# Shaping a minibinder against fumarate hydratase

The target sequence, from fumarate hydratase: MKVDLNRPMKEILAQLSQYPVSTRLSLTGTIIVGRDIAHAKLKERIESGEGLPQYIKDHPIYYAGPAKTPAGYPSGSLGPTTAGRMDSYVDLLQSHGGSMIMLAKGNRSQQVTDACKKHGGFYLGSIGGPAAVLAQQSIKHLECVEYPELGMEAIWKIKVEDFPAFILVDDKGNDFFQQIVSKQCANCAK

The starting binder, a helical protein of 64 residues: QYHRMHYLFLKQGVRTEEQADAVIERERRRMLREYGNSPAGRERIQNMYEMFHVMADGFLQEVN

In silico complex, binder last:
């Protein structure tokens, strides 16, 4: 299913809400990239009363960072990091309109499923392993938006065309991996 | 197909990316033999192959 990310966040969320977990998405538009330290900085902004930057509210977030660039070469590829390290930030950020659509690798804990149900958010799985080249090929532009001193931990903006992702956690409390594990346990009795 | 892939990860004791990749590749070849004769079948196989790698990351996280 094609998803235009250049629309208002409410319209994107309304589209995703019509489809079940496991649905393959083809994402085109702007994505914000930020990982561990970027999330800590966003939490500090909320706690100080500064609030979230508008670009965090307008766009999905991809838990990733560029690989270290060898001397004399441009910036390398973006790779996803493990989603679970950011689980504790999700409810707070979503309560302020951020992280409504999250992309990363790996599973999330129940607090993320609960937050997405409460706030109307989604977690999307990005492609790993030998197939990760498909996601990397979709990235057409990269620029640093904030905290350039943090290097790979900075906040980046990317433009993607047909970025592959799968709905893993929806806005209704469904978690694809939990469903697979639960069904497998039921099948063990046979 | 997703329940079968998860079962195969469990049955074969997958613990590393290389082991998961090997299981996924064998399943991809099997699906190509059975369903790969049409463009629609090949597209479906490609989409499942992509999801299998998404699932592998989740599985490896849980077992490690």

The binder's third helix lies across a largely hydrophobic patch formed by target I127, F166, L168 and F176. Around it sit the target's charged R24, a polar loop from K105 to N107, and a run of small residues from G128 to A131. The binder's first helix meets the target helix carrying F176 and I180, while its second reaches target P130.

Nothing here is measured in a lab: all structures and outcomes are computer predictions. Each trial mutates the template, the best design so far, and its mutations carry forward only if the prediction improves.

## The third helix and its surroundings

Problem 1: Does E50G/M51L/H53S make the binder–target association less stable?

Solution: Yes, the predicted association becomes far less stable. Binder E50 forms a salt bridge with target R24 and lies against I127, L134 and F166, whereas glycine only grazes the patch. Binder L51 loses methionine's contact with target S22, and S53 trades histidine's packing for a hydrogen bond to the backbone of target G128. The lost salt bridge is a plausible cause, but the mutations are not tested separately.

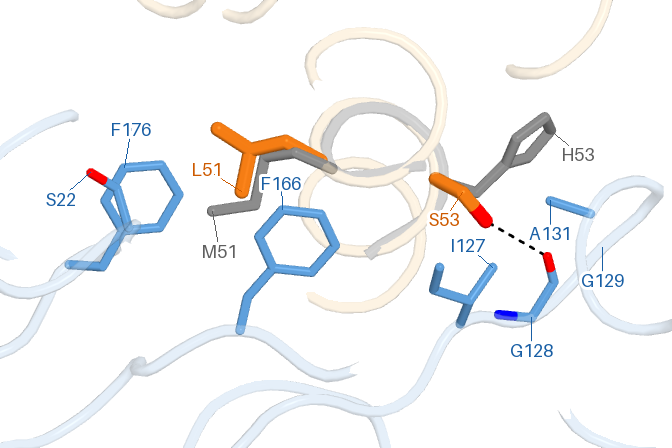
H53S and M51L, with old side chains in gray, new ones in orange, and target residues including S22, G128 and F166 in blue. These views use one predicted model apiece and draw its polar contacts as dashes; the discussion ignores those that don't recur across predictions.

Problem 2: What is the impact of E62R on binding strength?

Solution: Predicted strength is essentially unaffected. Near the binder's end, E62 only brushes target N107. The longer arginine hydrogen-bonds to it and reaches target V181, yet these added contacts bring no clear gain.

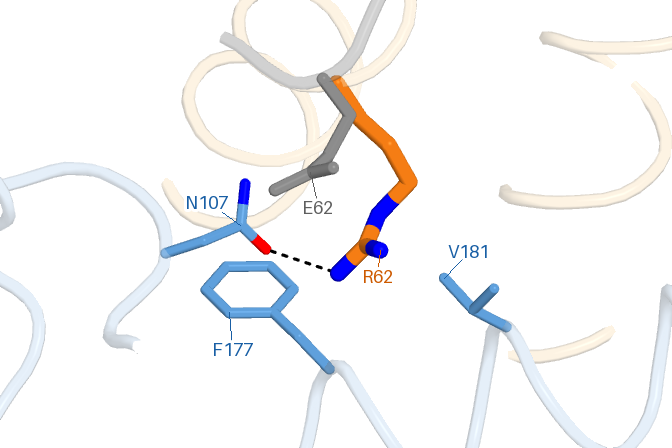
E62R beside target N107, F177 and V181.

Problem 3: Is the N47W variant going to bind the target worse?

Solution: No, it is predicted to bind about equally. Binder N47 hydrogen-bonds to target R24, while tryptophan simply rests against it. That bond seems dispensable, or else the broad ring makes up for it.

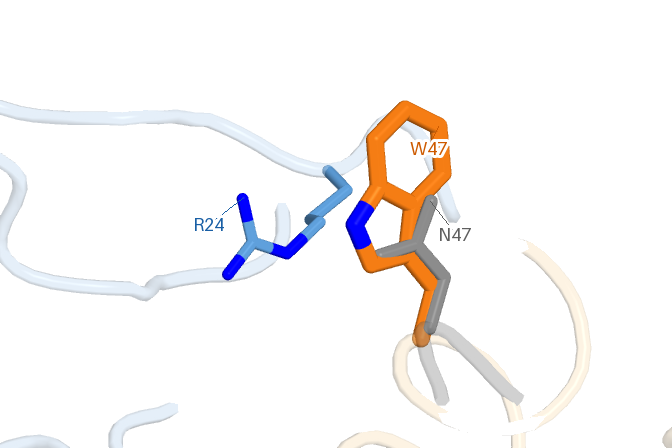
N47W beside target R24.

Problem 4: Does Y49Q/V54L/G58Y make the association less stable?

Solution: Yes, the modelled association is less stable. Binder Q49 loses tyrosine's contact with target A131, and L54 gives up target I127 and L168 while picking up S126. Binder Y58 reaches target F177 and V181 but lacks glycine's backbone hydrogen bond to N107. Extra bulk may keep the helix from settling closely, though no single mutation can be blamed.

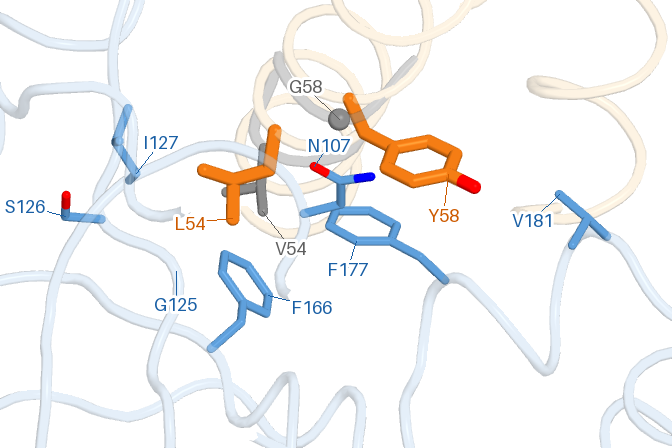
V54L and G58Y among target residues including N107, I127, F166 and F177.

Problem 5: How does E17P/N47T/E62R affect binding strength?

Solution: Predicted strength increases, and this variant becomes the template. Binder T47 drops the hydrogen bond to target R24 but stays against it and also touches F166, which suits threonine's methyl group. Binder R62 engages target N107 and V181, and its neighbor Q61 gains a hydrogen bond to N107. P17, in the binder's second helix, makes no lasting target contact, just like the glutamate before it. Since E62R alone changes little, the gain presumably needs at least one of the other mutations.

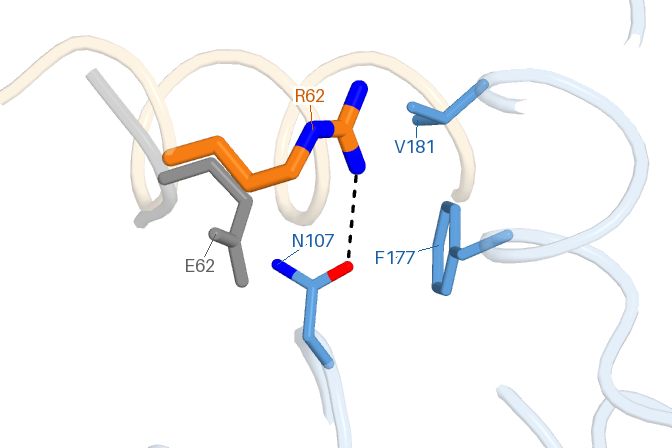
E62R with target N107, F177 and V181.

## The N107 loop and the central patch

Problem 6: Is the Q61L variant going to bind worse?

Solution: Yes, it is predicted to bind worse. Binder Q61 hydrogen-bonds to the backbone and side chain of target N107. Leucine's side chain cannot do this and touches target T82 instead. Binder G58 and R62 also lose their bonds to N107, suggesting that glutamine's amide steadies a wider polar network.

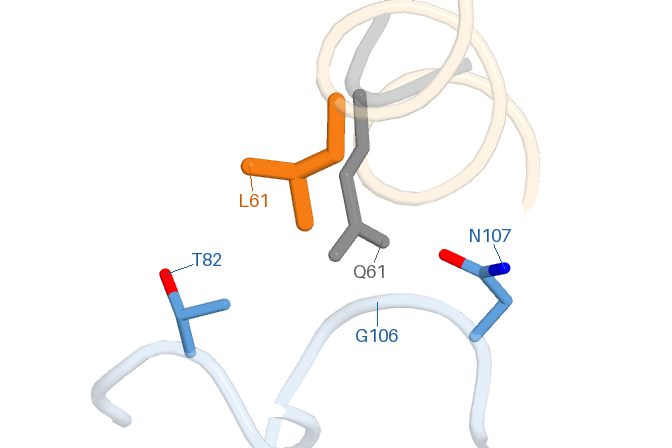
Q61L near target T82, G106 and N107.

Problem 7: Does M55A/G58L/R62E destabilize the association?

Solution: Yes, computed stability falls sharply. Binder A55 no longer reaches target F176 as methionine does, and E62 leaves target N107 and V181 for F177. Binder L58 keeps the backbone bond to N107 and adds hydrophobic contacts with target L168, F176 and F177. That new packing does not rescue the combination, and each mutation's share of the loss is unknown.

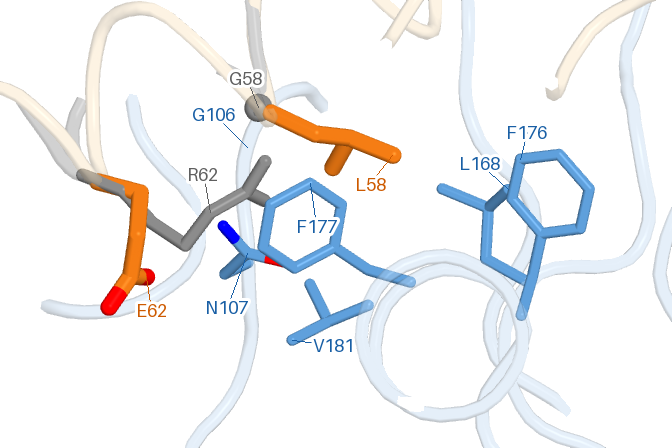
G58L and R62E with target residues including N107, L168, F176 and F177.

Problem 8: What does Y2F/E50I/V54L do to binding strength?

Solution: Predicted strength decreases greatly. The variant cannot be placed reliably on the target, so its contacts are unknown. In the template, binder Y2 touches target F176, E50 pairs with target R24, and V54 sits in the hydrophobic patch. Losing the charge or crowding the patch could each contribute.

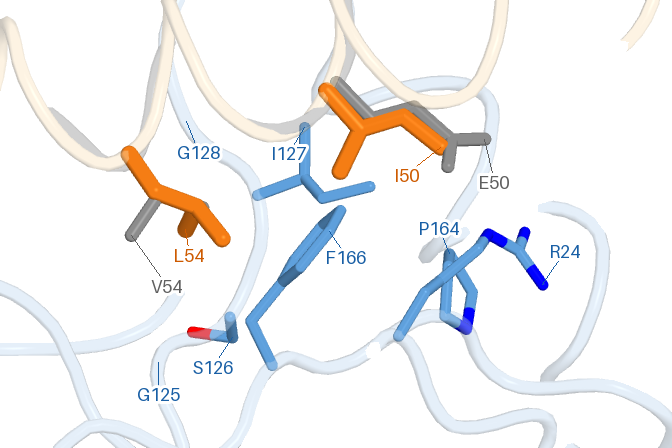
V54L and E50I overlaid on the template's pose, near target R24, I127 and F166.

Problem 9: Will the D21F variant bind worse?

Solution: No, binding is expected to be about equal. On the binder's second helix, D21 touches target P130, and phenylalanine extends that contact to G129. This edge of the site appears to accept either an acid or an aromatic ring.

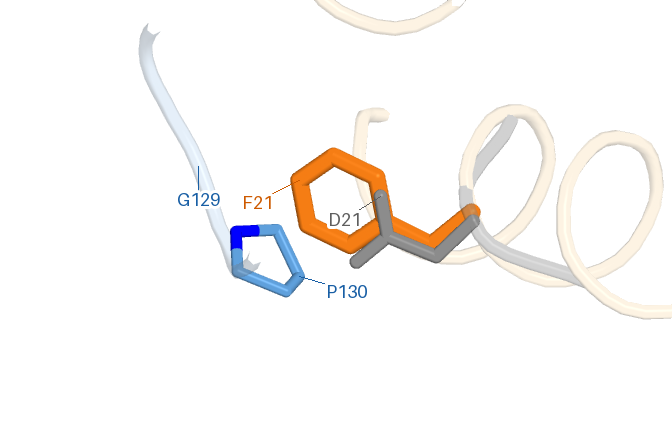
D21F beside target G129 and P130.

Problem 10: Does Y49F/E50S/D57E make the association less stable?

Solution: Yes, it is predicted to be much less stable. Binder F49 loses hold of target A131, while S50 still touches target I127 and F166 but cannot form the salt bridge to R24. Binder E57 turns an existing contact with target K105 into a salt bridge. A new charge pair apparently cannot offset the other changes.

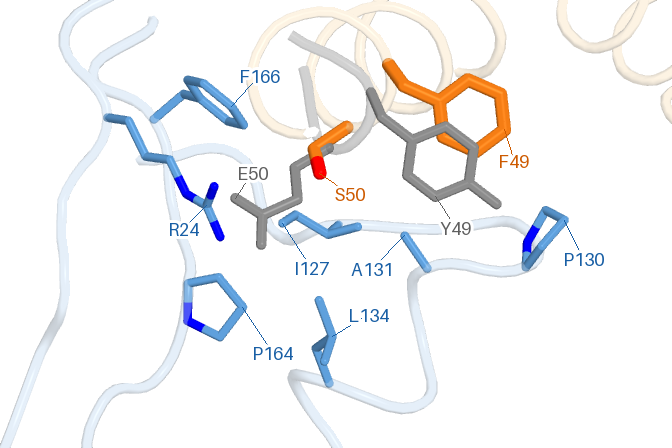
E50S and Y49F with target residues including R24, I127, A131 and F166.

Problem 11: What is the impact of R62N on binding strength?

Solution: Modelled strength decreases. Binder N62 still hydrogen-bonds to target N107 but loses arginine's packing against N107 and V181, and binder G58 loses its backbone bond. Arginine's reach seems useful in this template, even though it offers no clear advantage over glutamate in the starting design.

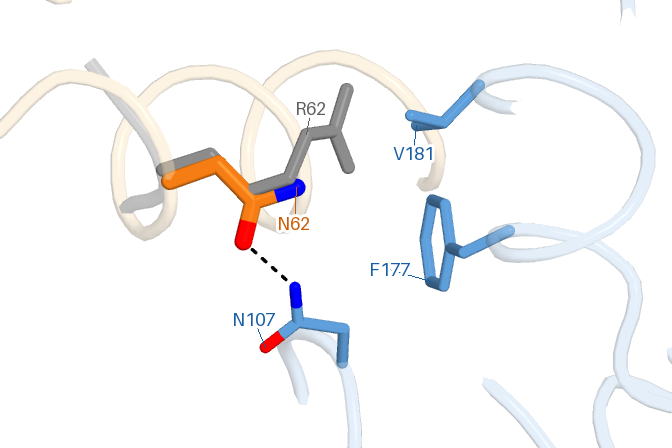
R62N near target N107, F177 and V181.

## The first helix and the R24 side

Problem 12: Is the L10Q variant going to bind worse?

Solution: No, it is predicted to bind better, and it becomes the template. Binder L10 touches target Q184, whereas glutamine has no persistent partner. Elsewhere on the first helix, H3 gains target C185, H6 gains target V181, and R4 hydrogen-bonds to the backbone of target C188. The benefit may be indirect, with a polar side chain letting the helix settle differently.

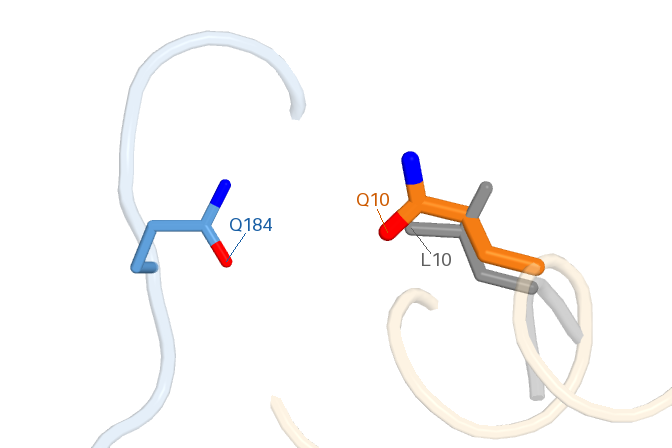
L10Q beside target Q184.

Problem 13: Does Q46M/T47Y/Y49L make the association less stable?

Solution: Yes, predicted stability drops. Binder M46 loses glutamine's faint contact with target L134, Y47 keeps target R24 but loses F166, and L49 loses target A131. Poorer packing along this stretch is a reasonable explanation, though it cannot be pinned on one position.

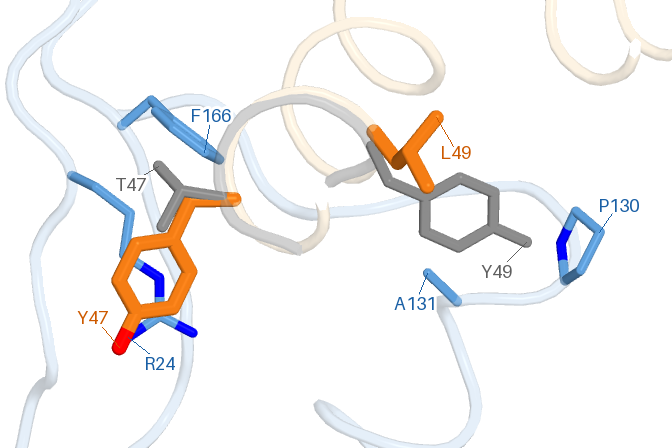
T47Y and Y49L with target R24, P130, A131 and F166.

Problem 14: How does Y7S affect binding strength?

Solution: Computed strength stays about the same. Binder Y7 lies against target C188 and A189, while the small serine only skims Q184. The contacts gained with L10Q disappear too, so they alone do not explain that earlier improvement.

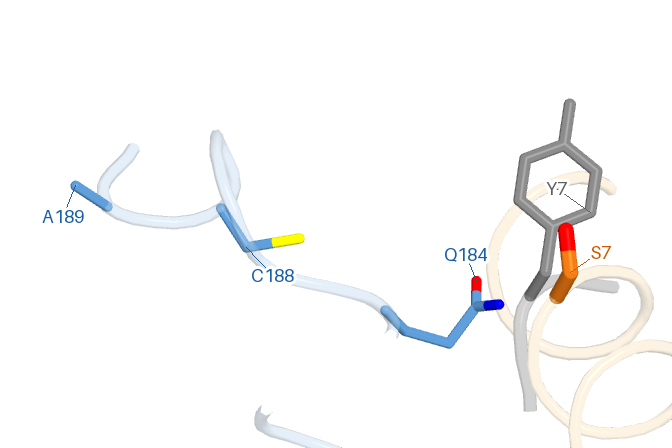
Y7S near target Q184, C188 and A189.

Problem 15: Is the E50K variant going to bind worse?

Solution: Yes, it is predicted to bind far worse, and no dependable bound arrangement emerges. Binder E50 pairs with the positive target R24, so lysine probably replaces attraction with repulsion. This single mutation shows that the position matters, and it agrees with the large losses in variants carrying glycine, isoleucine or serine there.

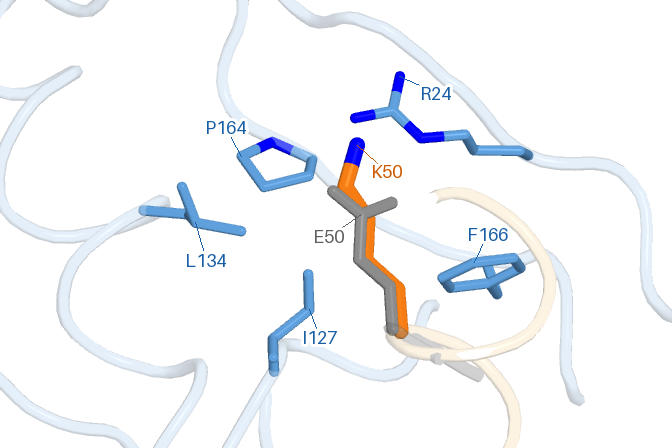
E50K overlaid on the template's pose, near target R24, I127, L134 and F166.

## The whole interface

The best design carries L10Q/E17P/N47T/E62R. It is predicted to bind far better than the start, with a confidently modelled interface.

Its sequence: QYHRMHYLFQKQGVRTPEQADAVIERERRRMLREYGNSPAGRERIQTMYEMFHVMADGFLQRVN

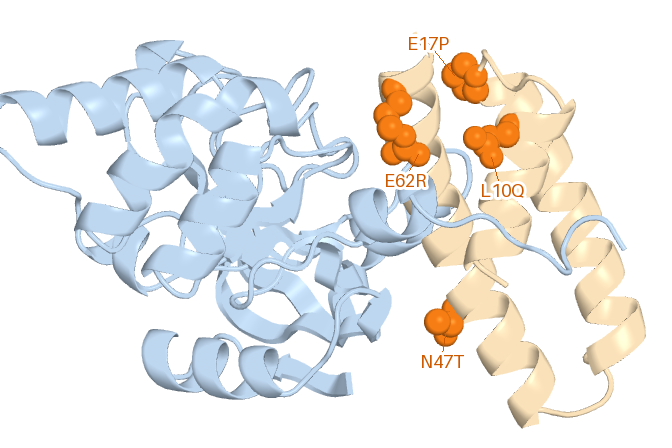
The final complex, with the target in pale blue, the binder in pale orange, and side chains that differ from the start as orange spheres.

The predictions favor a binder whose third helix covers the hydrophobic patch and makes polar contacts on either side. On one side, binder E50 supplies a negative charge for target R24. On the other, the amide of binder Q61 and the long side chain of R62 engage target N107.

Along that helix, the favored design has compact T47 and V54, aromatic Y49 and H53, flexible hydrophobic M51 and M55, and tiny G58. Support for these is less direct because it comes from combined mutations. On the binder's first helix, polar glutamine is preferred to leucine at position 10, while binder positions 7 and 21 tolerate the very different side chains tried.

The predictions argue against removing or reversing the charge at binder position 50, putting leucine at 61, or shortening R62 to asparagine. They also suggest caution with extra bulk at 54 and 58, even where it adds contacts.